Side-chain replacements in a nanobody against a bacterial ABC transporter ATP-binding protein

The target is a bacterial ABC transporter ATP-binding protein, possibly a single domain of it.

Target sequence: MRQRAALIRTLVLKPELLLLDEPFSALDYQTRLNTANDIGNIIKKEHKTAILVTHDISEAVSLGSQVVVLTRRPATVKRVIPVQFPSGLTPLERRNTPEFKTYFNLIWKELTEHA

Starting nanobody, numbered sequentially rather than by an antibody scheme: QVQLVESGGGPVEAGGSLRLSCAASGRTSDILLSAWFRQAPGKEREFLSVLDWEFYPFSIADSVKGRFTMSRDPAKITVYLQMNGLKPEDTAVYYCAARRGSYYRGIRRPSGYDDWGQGTQVTVSS

All structures and effects on binding described here are model predictions, not experimental observations.

The first variant, Tyr103→Leu/Ile107→Lys, uses the starting nanobody as its template and alters two CDR3 residues that rest against target His55 and Thr112, respectively. By the model, it is less likely to bind. No reliable pose emerges, and the loss of an aromatic ring cannot be separated from the addition of a charge.

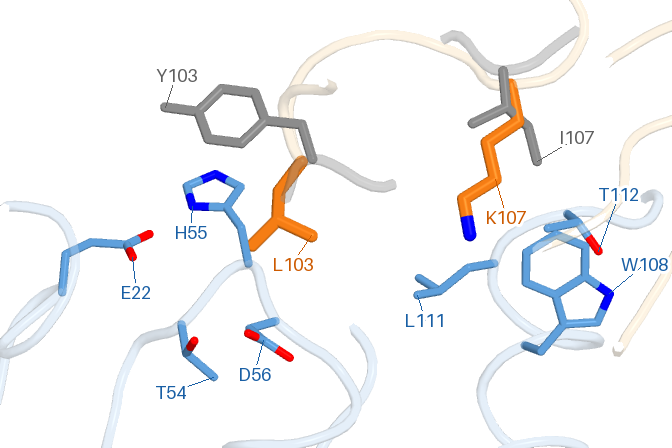
Tyr103→Leu/Ile107→Lys is overlaid on the template pose, with old side chains gray, new ones orange and target residues, including His55 and Thr112, blue. Dashes in these pictures mark polar contacts in a single prediction; the text follows the consensus of the predictions, so the two can differ.

Pro57→Asn replaces a CDR2 proline lying against target Phe104 and Trp108. The change is expected to hurt. The model cannot place this variant with confidence, perhaps because a flexible polar amide is a poor substitute for a rigid ring on an aromatic surface.

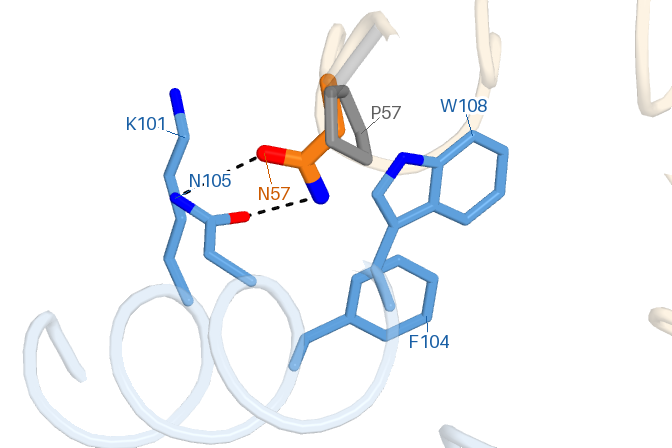
Pro57→Asn is shown with target Phe104, Asn105 and Trp108.

Nearby in CDR2, Phe55→Leu alters a residue that contacts target Phe100, Lys101 and Phe104. The model rates binding as less likely and finds no dependable pose. Leucine remains hydrophobic, so this helical patch may need the size or flat face of phenylalanine.

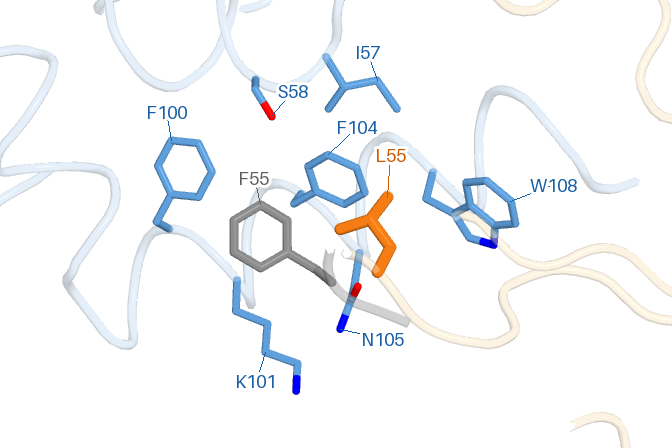
Phe55→Leu is overlaid on the template pose beside target Phe100, Lys101 and Phe104.

Phe55→Gly/Tyr103→Asn removes the same ring together with the one touching target His55. The pair is expected to hurt, and the binding geometry becomes uncertain. Lost aromatic packing in either loop could be responsible.

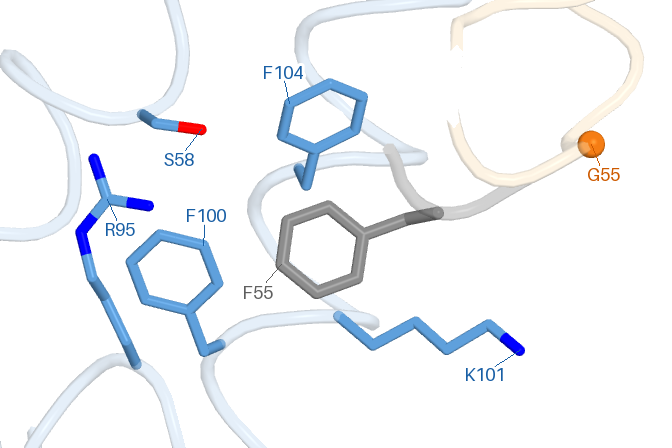
The Phe55→Gly replacement of this pair is overlaid on the template pose near target Phe100 and Phe104.

Phe55→Gly alone deletes the side chain facing target Phe100, Lys101 and Phe104 while keeping binder Tyr103. This variant is also less likely to bind, by the model, and lacks a trustworthy pose. Changing position 55 is thus enough to do harm, consistent with a need for its ring.

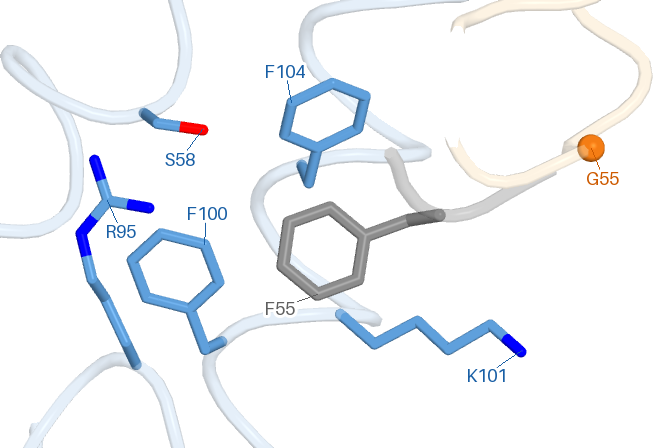
Phe55→Gly is overlaid on the template pose with target Phe100, Lys101 and Phe104.

In Asp52→Ala/Ser102→Arg, the original CDR2 aspartate sits against target Phe104 and Trp108, while the CDR3 serine only grazes target His55 and Asp56. The combination is expected to help and becomes the template. Ala52 keeps the Trp108 contact, and Arg102 lies against target Tyr29 and forms a salt bridge with Asp56, despite approaching the target's positive Arg32. Binder Glu54 and Tyr104 both gain contact with target Phe104, although Glu54 also nears the like-charged Asp56. Removing a carboxylate from an aromatic surface and adding an ion pair are both plausible benefits, but neither is isolated.

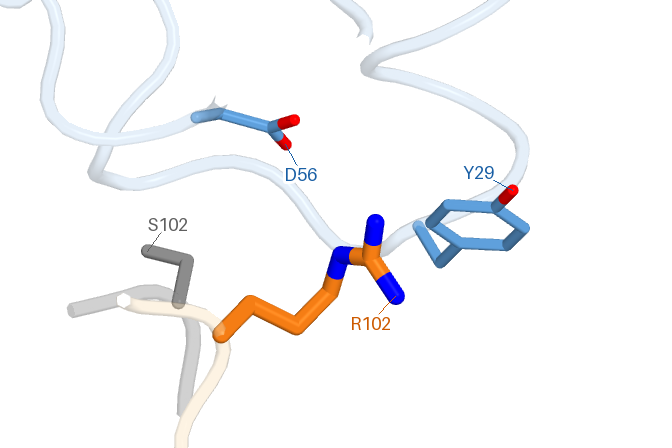
Ser102→Arg is shown with target Tyr29 and Asp56.

Ser59→Arg lengthens a CDR2 residue that hydrogen-bonds to target Trp108 and Thr112. By the model, the variant is more likely to bind, and it is carried forward as the template. Arg59 lies along both residues, keeps a hydrogen bond to Thr112 and adds one to the backbone of target Lys109. Its long stem and polar tip probably let it combine packing with hydrogen bonding along the helix.

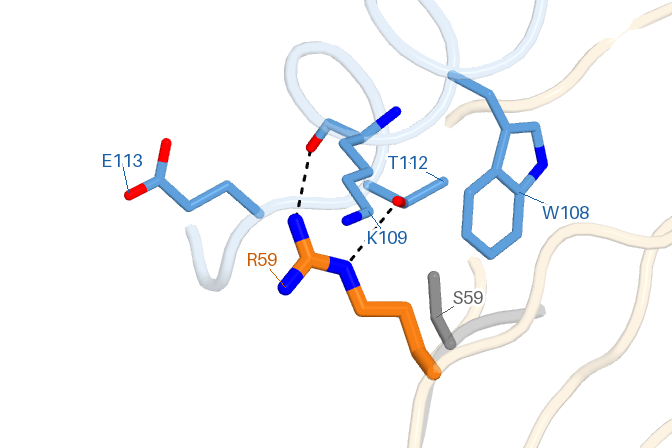
Ser59→Arg is shown with target Trp108, Lys109 and Thr112.

Arg108→Met changes a CDR3 residue that hydrogen-bonds to the backbone of target Thr112 and touches His114. This replacement is expected to hurt. Methionine contacts target Ala115 instead, and binder Arg59 picks up target Glu113. The new packing apparently fails to make up for a hydrogen bond that the methionine side chain cannot donate.

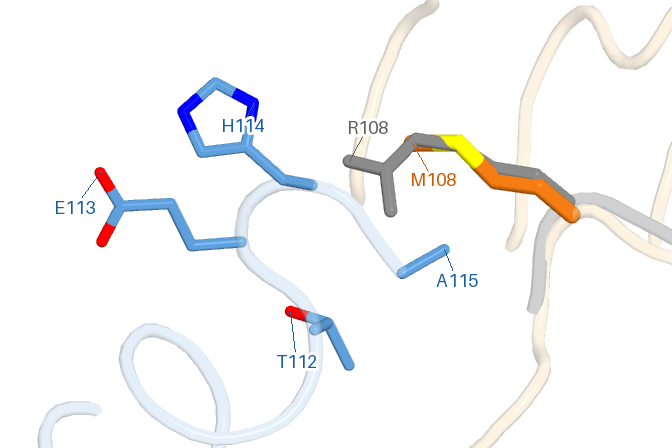
Arg108→Met is shown with target Thr112 through Ala115.

Pro57→Leu puts a larger hydrophobic residue in place of the proline on target Phe104 and Trp108. Binding becomes less likely, by the model. Leucine retains both contacts and reaches target Asn105, but binder Arg59 loses its bond to the target Lys109 backbone. Proline may therefore matter for loop shape as well as for packing.

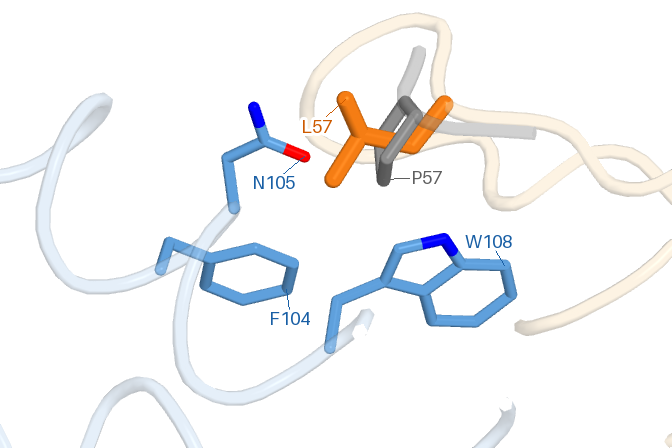
Pro57→Leu is shown with target Phe104, Asn105 and Trp108.

Pro57→Ser places a small polar residue at the same aromatic contact. It too is expected to hurt. Serine still touches both rings and hydrogen-bonds to target Asn105, while binder Glu54 gains a salt bridge to target Arg95 and binder Gly106 a backbone hydrogen bond to target Ala115. These gains do not explain the outcome, which may reflect the loss of proline's backbone constraint.

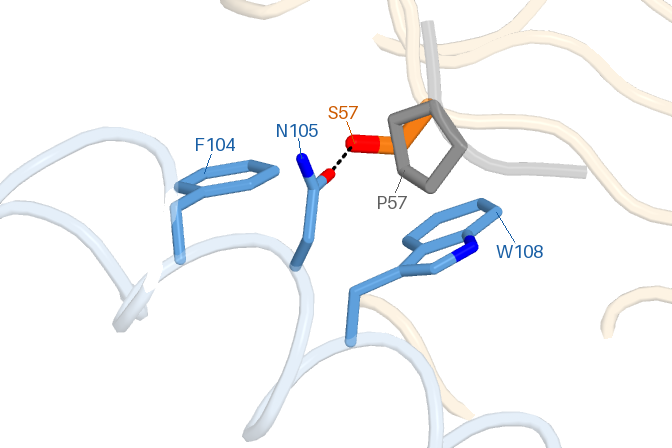
Pro57→Ser is shown beside target Phe104, Asn105 and Trp108.

Tyr104→Trp/Arg108→Glu alters the CDR3 tyrosine nestled against target Ile57, Phe104 and Trp108, along with the arginine engaging target Thr112 and His114. The model finds this variant far less likely to bind. The tryptophan keeps the tyrosine's partners and adds target Leu111, but Glu108 makes no lasting contact. Binder Arg59 trades its hydrogen bonds to target Lys109 and Thr112 for one to the Thr112 backbone. Charge reversal near the end of the target helix may be costly, though the bulkier ring could also contribute.

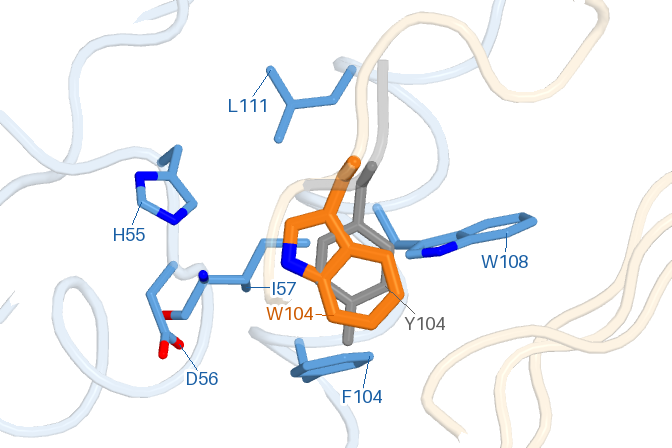
Tyr104→Trp is shown with target Ile57, Phe104, Trp108 and Leu111.

Pro57→Thr/Phe58→Met replaces the proline on target Phe104 and Trp108 and its neighbour, which only brushes Trp108. Together they are expected to hurt. Thr57 keeps the aromatic contacts and hydrogen-bonds to target Asn105, while Met58 stays peripheral. Contacts shift across CDR2: among other changes, Glu54 leaves target Phe104 and pairs with target Arg95, and Arg59 loses its bond to target Lys109 and its packing against Thr112. This fits a structural role for proline, although an effect of Met58 cannot be excluded.

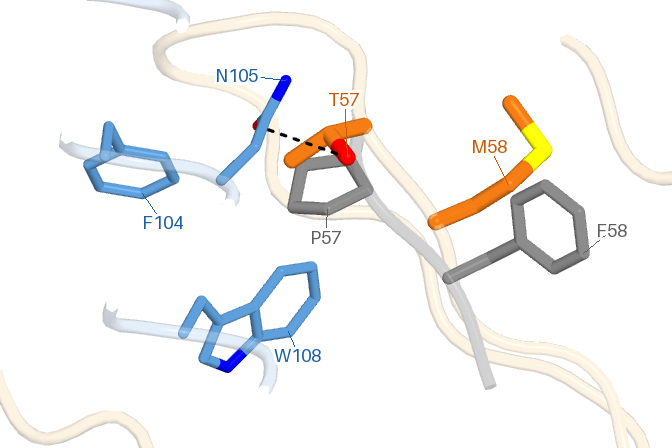
Pro57→Thr/Phe58→Met is shown with target Phe104, Asn105 and Trp108.

Arg108→Ile substitutes a branched hydrophobic residue for the arginine that reaches the target Thr112 backbone and His114. The result is less likely to bind, by the model. Both contacts disappear, and binder Ile107 and Ile108 touch target Ala115. As with methionine, nonpolar contact seems a poor exchange for a positively charged hydrogen-bond donor.

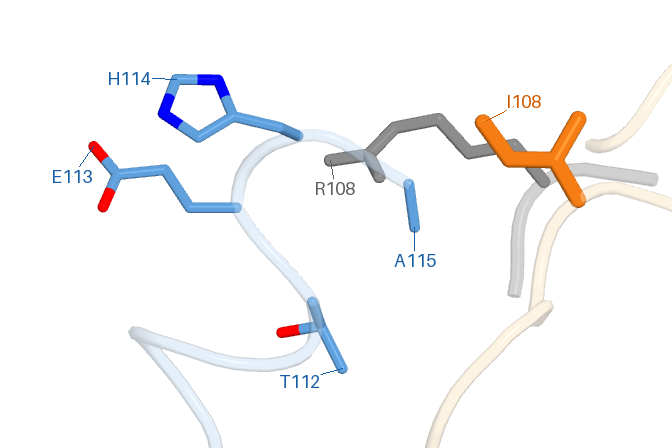
Arg108→Ile is shown with target Thr112 through Ala115.

Leu32→Gly removes a CDR1 side chain that has no persistent contact with the target. The replacement is expected to help and enters the template. Gly32 makes no steady contact either, but the backbone of binder Phe58 gains a hydrogen bond to target Lys109, whose charge now lies close to that of binder Arg59. The effect is presumably indirect, perhaps giving the neighbouring loops room to settle.

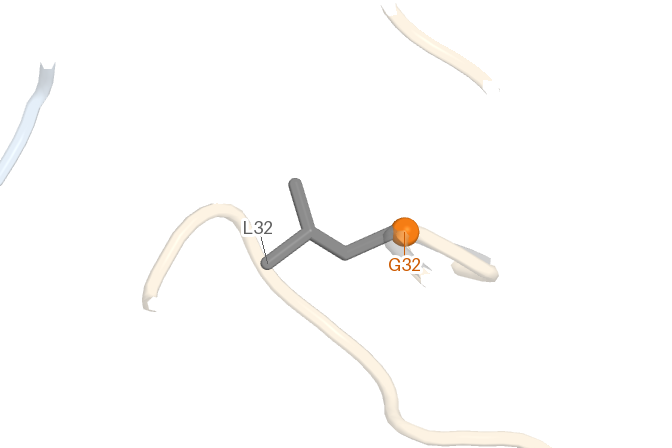
Leu32→Gly is shown with no target residue close enough to be drawn.

Tyr104→Arg/Arg105→Glu changes the tyrosine on target Ile57, Phe104 and Trp108, and a CDR3 arginine that hydrogen-bonds to the target Leu70 backbone and rests against Arg72. This pair is expected to hurt greatly. Arg104 finds no stable partner, while Glu105 gives up the Leu70 bond and forms a salt bridge with target Arg72. Binder Phe58 loses its bond to target Lys109 and binder Arg102 its packing against target Tyr29, although CDR3 gains contacts with target Ala115. Vacating the hydrophobic patch is a plausible cause, but the two replacements are not tested separately.

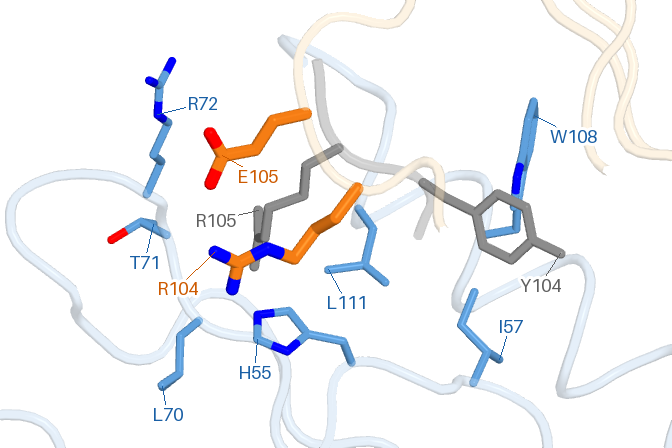
Tyr104→Arg/Arg105→Glu is shown with target Ile57, Leu70, Arg72 and Trp108.

The best design overall carries Leu32→Gly/Asp52→Ala/Ser59→Arg/Ser102→Arg. By the model, it is far more likely to bind than the starting nanobody, and its interface is predicted with confidence.

Final sequence: QVQLVESGGGPVEAGGSLRLSCAASGRTSDIGLSAWFRQAPGKEREFLSVLAWEFYPFRIADSVKGRFTMSRDPAKITVYLQMNGLKPEDTAVYYCAARRGRYYRGIRRPSGYDDWGQGTQVTVSS

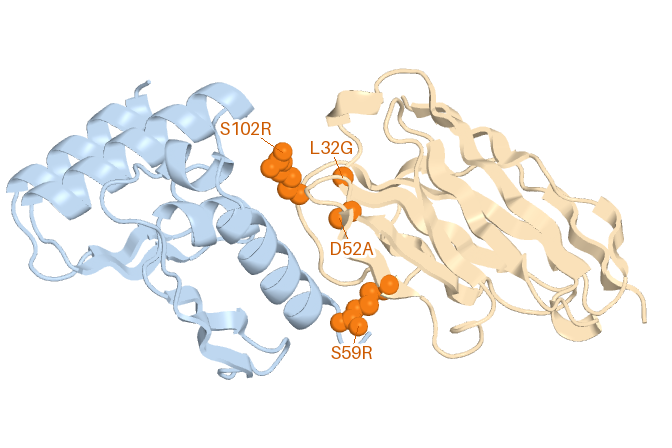
The final complex is shown with the target pale blue, the binder pale orange and the side chains that differ from the start as orange spheres.

The predictions favor a binder that covers the target's hydrophobic surface at Ile57, Phe100, Phe104 and Trp108 with rings. On the binder, this means phenylalanine at 55, proline at 57 and probably tyrosine at 104. Binder Tyr103 on target His55, Arg105 at the target Leu70 backbone and Ile107 on target Thr112 also appear worth keeping, though, like Tyr104, they are changed only in pairs.

Around this core, the predictions favor long hydrogen-bond donors, with arginines at binder positions 59 and 108 reaching the target backbone between Lys109 and His114. Binder Ala52, a small residue beside target Trp108, is favored jointly with Arg102, which in the final complex packs against and hydrogen-bonds to target Tyr29. Glycine is preferred to leucine at binder position 32, outside the direct interface. The model argues against shrinking Phe55, replacing Pro57, making position 108 hydrophobic, or combining a change at Tyr104 with glutamate at 105 or 108, even where such variants create new contacts.